Substitutions in a minibinder against an M23B family peptidase

The target is an M23B family peptidase from Gammaproteobacteria, possibly a single domain of it: MAPRGSRFHRGLDIACYAGSEVYSVSAGIVTKIGYPYDPRHPIKGKLRYVEVQDGDGMRSRYFYVSPLVEVGDVVRRRELIGVTQGLINIYPGITDHFHFEVKSERGQFLNPHDYLDKKGVGY

The starting design is a 65-residue minibinder: MISRSEVKLKDDKGNDDEVTWYVDEDGEIVRLILRPKDKGSKIAKRTVKNVKKNFPKAELEVKEV

Predicted starting complex, target first:
């Protein structure tokens, strides 16, 4: 677990086929539909992330996900929020995945495995 | 026990709308207070619609600022 979700990555990479459905791990509110990279970049600028804040103020981010939700959406746990984007054409030799991070209300990165376990999510 | 948290949302005009929400021990939203600059904005209307759909027992209040 620790080697796969190393602390200097600030999150967890979850292998998946491009276009895999991504569901919210918690009930919450969609607070941002952002860009992990400069949106002007002709290739990387198409990558997106979805941010959801849960009822305890924790913020989770789902990177490399085309959103099916908008800012202001109040979602239930396990509600569909997006589909994963393909990474193979951007990083030759990489396995397609999405990246998951969670931060406390005060901005501290949290252990994503602990958060997922608390919310009852396996992967 | 009821937990309280706050979040700021950017509406479609760039205003900071504030949300205060309360969650019970089971993780259910029991109350949400939306403080939009424009309660007719797309985001404010969408938030209200989604709360009513997903958490119909929750108290919902809209306080335009």
């Amino acid at each position: 677990m620790a080697p796969r979700g190393s602390r200097f990555h600030r999150g967890l990479d979850i292998a998946c086929y491009a276009g895999s459905e991504v569901y919210s791990v918690s009930a919450g509110i969609v607070t941002k539909i952002g860009y992990p990279y400069d949106p002007r970049h002709p290739i990387k600028g198409k990558l997106r992330y979805v941010e959801v804040q849960d009822g305890d103020g924790m913020r989770s981010r789902y990177f490399y996900v085309s959103p099916l939700v908008e800012v202001g959406d109040v979602v239930r746990r396990r509600e569909l929020i997006g589909v994963t984007q393909g990474l193979i054409n951007i990083y030759p030799g990489i396995t397609d995945h999405f990246h998951f991070e969670v931060k406390s209300e005060r901005g501290q990165f949290l252990n994503p495995h602990d958060y997922l376990d608390k919310k009852g999510v396996g992967y | 026990m009821i937990s309280r948290s706050e979040v700021k949302l950017k509406d479609d005009k760039g205003n900071d709308d504030e949300v205060t929400w309360y969650v019970d021990e089971d993780g259910e939203i029991v109350r949400l207070i939306l403080r939009p600059k424009d309660k007719g904005s797309k985001i404010a209307k969408r938030t209200v619609k989604n709360v009513k759909k997903n958490f119909p027992k929750a108290e919902l209040e809209v306080k335009e600022v």

The site is a patch of strands and loops. On one side, the binder's first two strands cover target Gly28, Ile29, Thr31 and Gln53 through Gly55. On the other, its helix runs along target Glu70 through Arg76 and reaches Glu79. All structures and outcomes here are model predictions, and none has been tested by experiment.

With N54D, the predicted hold of the binder on the target is essentially unchanged. Binder Asn54, in the helix, hydrogen-bonds to target Glu79 and the Val74 backbone and rests against Arg76. Aspartate lacks the amide donor and keeps only the backbone hydrogen bond to Arg76. Binder Asn50 switches its hydrogen bond from target Asp73 to the Val74 backbone, which may compensate. Asn54 stays.

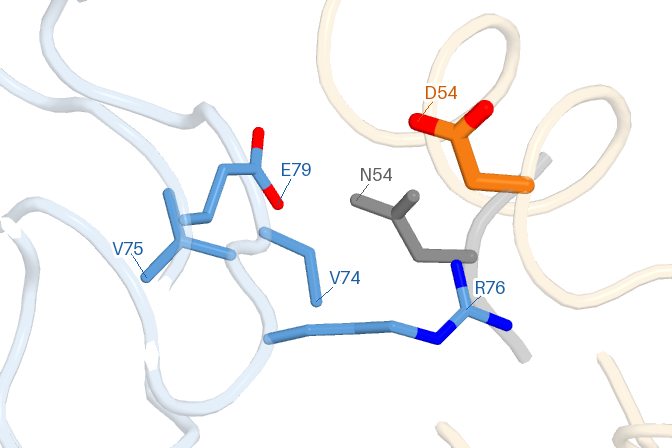
N54D beside target Val74, Val75, Arg76 and Glu79, with the old side chain in gray, the new one in orange and target residues in blue. Throughout, dashed lines are the polar contacts of just the one model drawn; the text follows the consensus of the predictions, so the two can differ.

The binder with G27A is a comparable predicted hit to the best design so far, still the starting one. This loop position only grazes target Ala27, with or without the methyl group, so there is probably little to gain. Gly27 is retained.

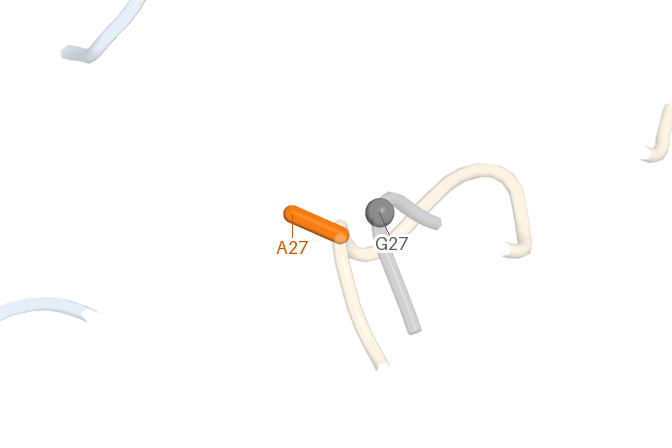
G27A, with no target residue near enough to be drawn.

E6Q renders the binder neither more nor less potent in predicted binding. Binder residue 6, in the first strand, hydrogen-bonds to target Gln53 through its backbone, which glutamine does just as glutamate did. The charge seems unimportant, and Glu6 stays.

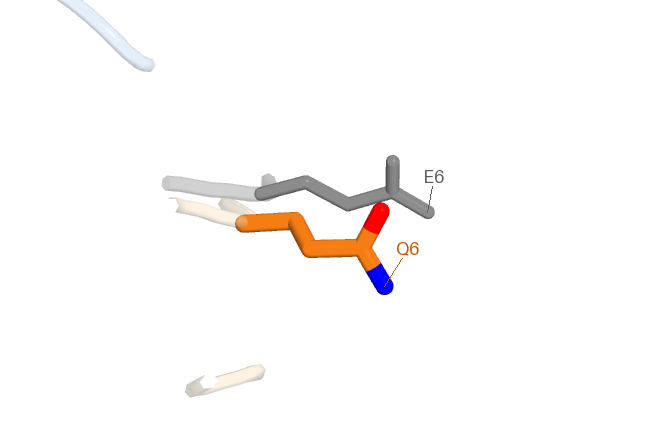
E6Q, with no target residue in drawing range.

In the modelled complex, L9I is an affinity-neutral change. Binder Leu9, also in the first strand, lies against target Ile29, Thr31 and Val71. Isoleucine, which branches closer to the backbone, keeps Ile29 and trades the others for Gly72. The exchange appears even, and Leu9 remains.

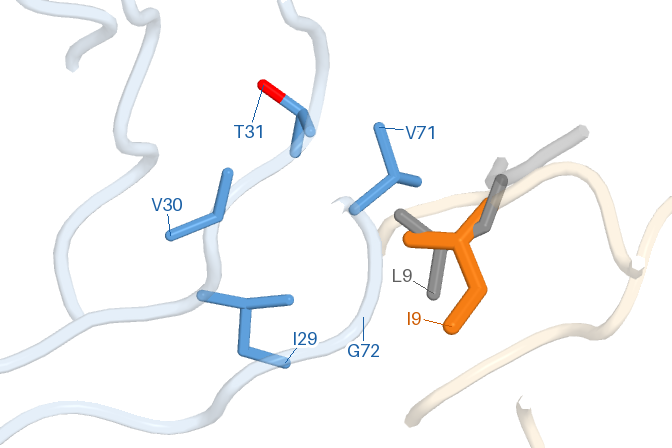
L9I among target Ile29, Val30, Thr31, Val71 and Gly72.

With F55A, the binder is predicted to grip the target about as firmly as before. Binder Phe55, in the loop after the helix, covers target Ala27, Val74, Val75 and Arg76, whereas alanine makes no lasting contact. The contacts do not explain why losing the ring costs so little. Phe55 is left in place.

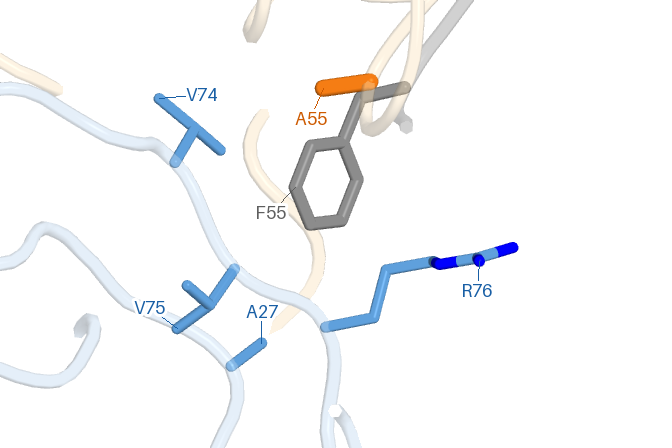
F55A next to target Ala27, Val74, Val75 and Arg76.

The L9F variant is computed to be a hit on a par with the best design so far. Phenylalanine keeps leucine's contacts with target Ile29, Thr31 and Val71 and adds Gly72, while binder Val7, Trp21 and Val23 each give up some packing. Position 9 seems to accept hydrophobic side chains of several shapes, and leucine stays.

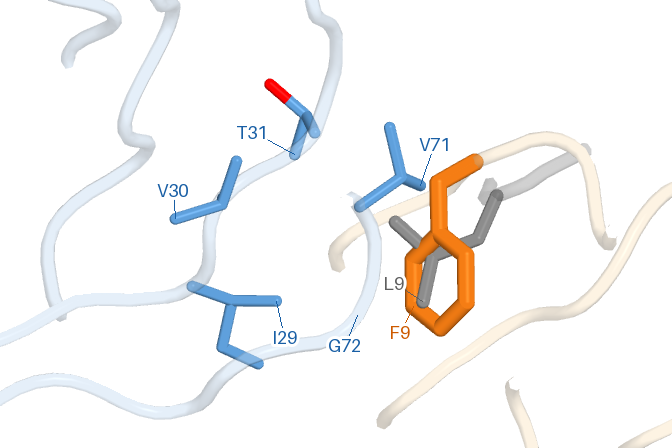
L9F among target Ile29, Val30, Thr31, Val71 and Gly72.

L32K renders the binder less potent in predicted binding. Binder Leu32, in the third strand, only brushes target Val74. With lysine, the complex cannot be modelled with confidence, so no new contacts can be read. One possibility is that a charge in this nonpolar spot disturbs the binder's own packing or its approach to Val74. The substitution is dropped.

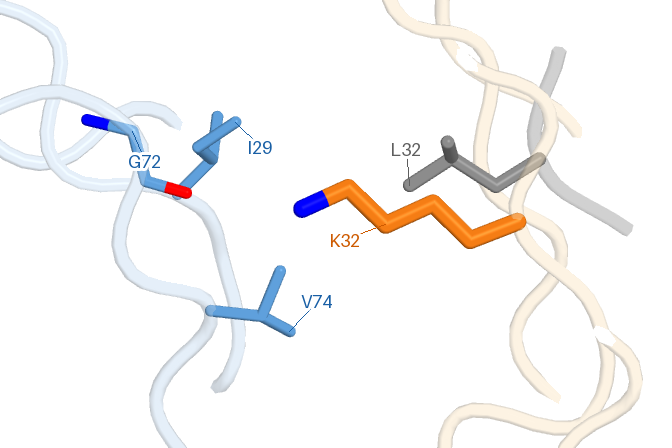
L32K near target Ile29, Gly72 and Val74.

For the binder in complex with the target, S3T+V51T is predicted to be affinity-enhancing. Binder residue 3, in the first strand, skims target Gly55 and Asp56 as either serine or threonine. In the helix, binder Val51 sits against target Val74, while the more polar Thr51 hardly reaches it. These contacts do not account for the gain, and neither substitution can be credited alone. Both are carried forward as the best design so far.

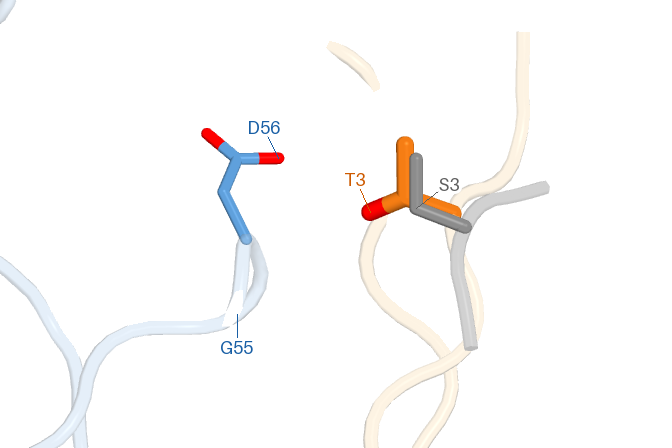
S3T beside target Gly55 and Asp56.

With N50T, the predicted hold on the target tightens greatly. Binder Asn50, in the helix, lies against target Asp73 and Val74 and hydrogen-bonds to Asp73. Threonine keeps the packing but hydrogen-bonds to the Val74 backbone instead. Elsewhere, binder Leu9 gains contact with target Val71, while binder Lys42 loses its salt bridge to Glu70 and Phe55 leaves Ala27.

Asn50 reaches the same backbone in the N54D and G27A variants without an overall gain, so the bond alone is unlikely to be the whole reason. The short, branched threonine may offer it with a closer fit and less flexibility. N50T joins the best design so far.

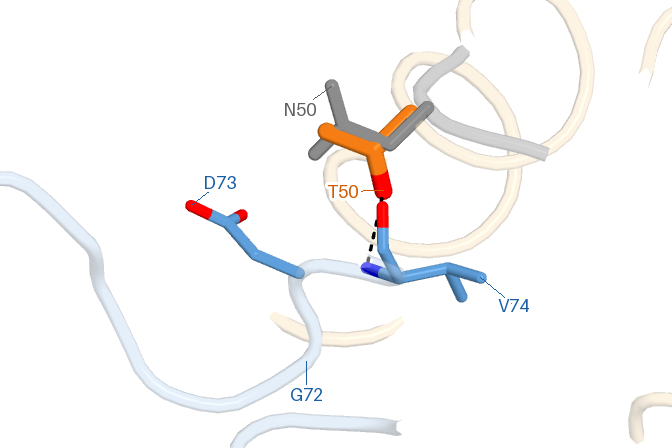
N50T against target Gly72, Asp73 and Val74.

The binder with T47F is expected to be about as strong a hit as the best design so far. Binder Thr47, a helical turn before Thr50, hydrogen-bonds to the backbone of target Gly72. Phenylalanine gives up that bond and leans on Val74, which binder Leu32 now also contacts. Nonpolar packing plausibly makes up for the lost polar link. Thr47 stays.

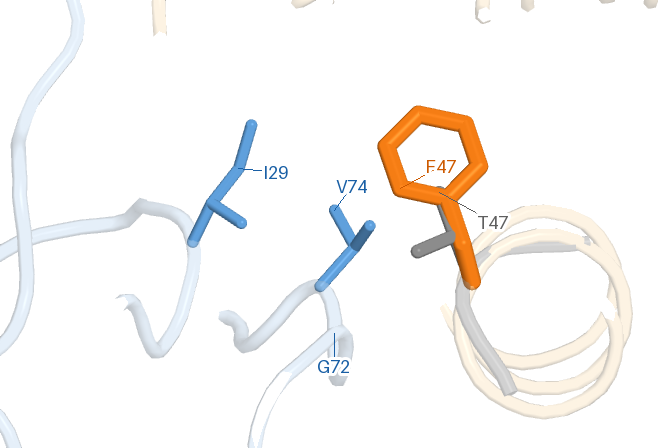
T47F near target Ile29, Gly72 and Val74.

E6S+V19L leaves the binder neither more nor less potent in predicted binding. Binder Ser6 preserves the backbone hydrogen bond to target Gln53, and Leu19, in the second strand, rests on target Ile29 as valine did. Binder Ser5 moves its hydrogen bonding from the target Gly55 backbone to Gln53 and the Asp54 backbone. Both substituted positions seem to keep their roles, and neither change is adopted.

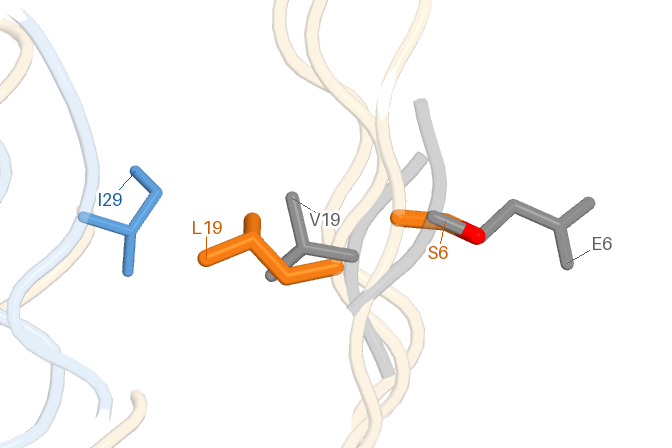
E6S+V19L, with target Ile29 drawn.

In the computed complex, E28D is affinity-neutral. Binder Glu28, in a loop, forms a salt bridge with target Arg76, which the shorter aspartate scarcely reaches. The bridge may contribute little, as is common for ion pairs exposed to water. Glu28 is kept.

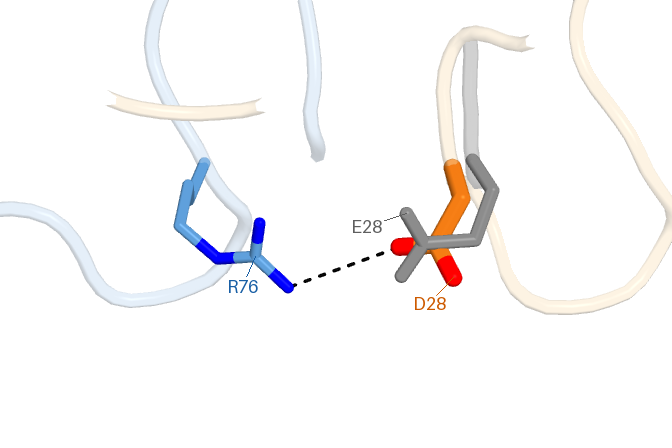
E28D beside target Arg76.

With T50I, the modelled hold on the target loosens sharply. Isoleucine is branched like threonine but is larger and has no hydroxyl. It still touches target Asp73, but loses both the packing and the backbone hydrogen bond with Val74, and binder Asn54 stops packing against target Arg76. This suggests that the position needs a small polar group able to sit close to the target backbone. Thr50 stays.

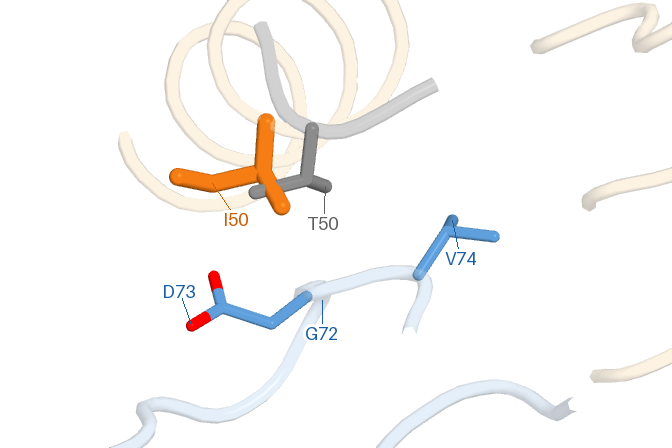
T50I against target Gly72, Asp73 and Val74.

The binder with T47I+T50E is a weaker predicted hit than the best design so far. Binder Ile47 touches target Gly72 but loses threonine's hydrogen bond to it. Binder Glu50 still lies against target Asp73 and Val74, but loses the bond to the Val74 backbone and brings a negative charge close to Asp73 and Glu79. Repulsion and the missing bonds are plausible causes, although the two substitutions cannot be separated here. Both are discarded.

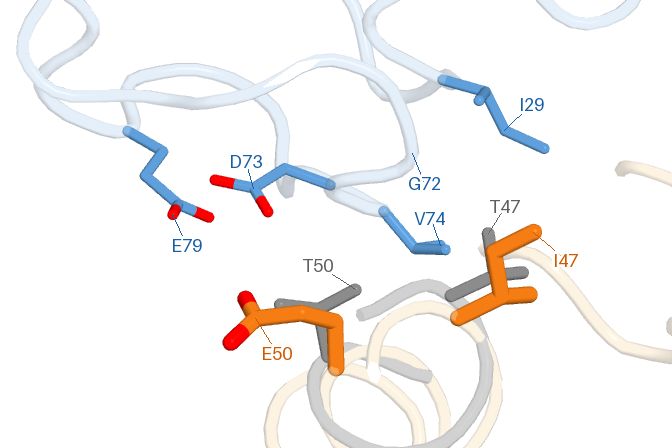
T47I+T50E near target Ile29, Gly72, Asp73, Val74 and Glu79.

E6Y renders the binder no more and no less potent in predicted binding. Tyrosine keeps the backbone hydrogen bond to target Gln53 and adds no contact of its own. As with glutamine and serine, the position appears to work through its main chain. Glu6 remains.

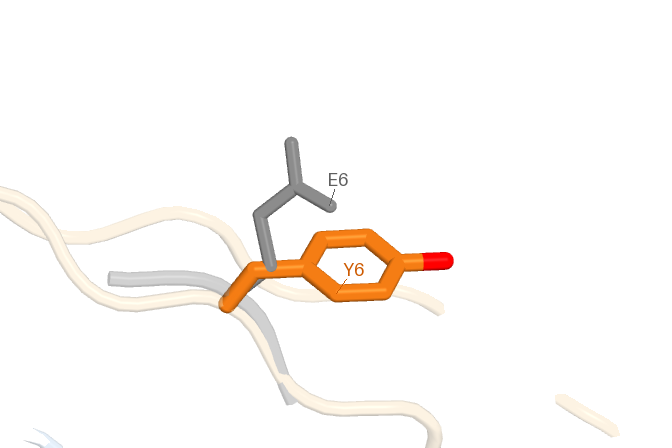
E6Y, with no target residue close enough to appear.

For the binder in complex with the target, W21F is a predicted affinity-enhancing change. Binder Trp21, in the second strand, covers target Gly28, Ile29, Gln53, Asp54 and Gly55. Phenylalanine keeps all of these except Gln53, and binder Ser5 now hydrogen-bonds to Gln53 and the Asp54 backbone and packs against Gly55. The smaller ring may let the strands settle more closely on this glycine-rich surface. The same Ser5 shift occurs without benefit in E6S+V19L, so it is probably not sufficient alone. W21F is kept.

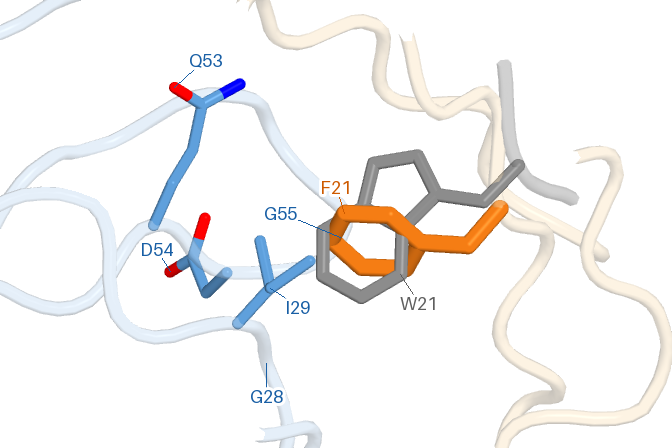
W21F over target Gly28, Ile29, Gln53, Asp54 and Gly55.

The best design overall carries S3T+W21F+N50T+V51T, has a confidently modelled interface and is predicted to bind far better than the start: MITRSEVKLKDDKGNDDEVTFYVDEDGEIVRLILRPKDKGSKIAKRTVKTTKKNFPKAELEVKEV

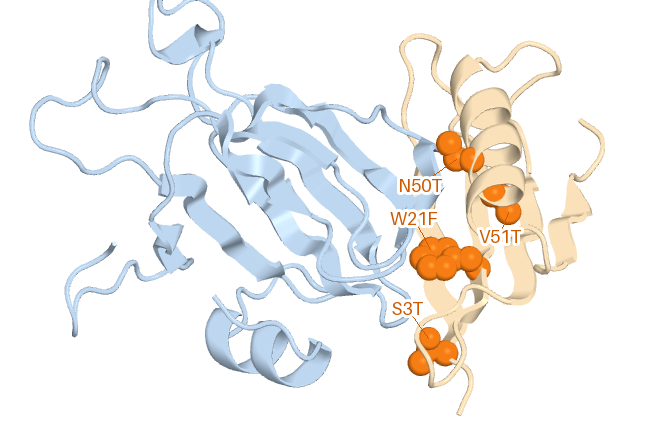
The whole final complex, with the target in pale blue, the binder in pale orange and the side chains that differ from the start as orange spheres.

The predictions favor a binder that covers the target's nonpolar patches while hydrogen-bonding to its exposed backbone. The clearest preference is at binder position 50, where threonine fits against target Asp73 and Val74 and bonds to the Val74 backbone. At binder position 21, over target Gly28, Ile29, Asp54 and Gly55, phenylalanine is favored over tryptophan. Threonines at binder positions 3 and 51 are favored as a pair.

The rest of the modelled interface includes hydrophobic binder residues 9 and 19 on target Ile29, binder Ser5 and the backbone of residue 6 at target Gln53, and the untested salt bridges from binder Arg46 to target Glu70 and Asp73. Binder positions 6, 9, 27, 28, 47, 54 and 55 tolerate the single substitutions tried. The predictions argue against a larger, purely nonpolar side chain at position 50, against lysine in place of Leu32 and, more tentatively, against a negative charge at position 50, near target Asp73 and Glu79.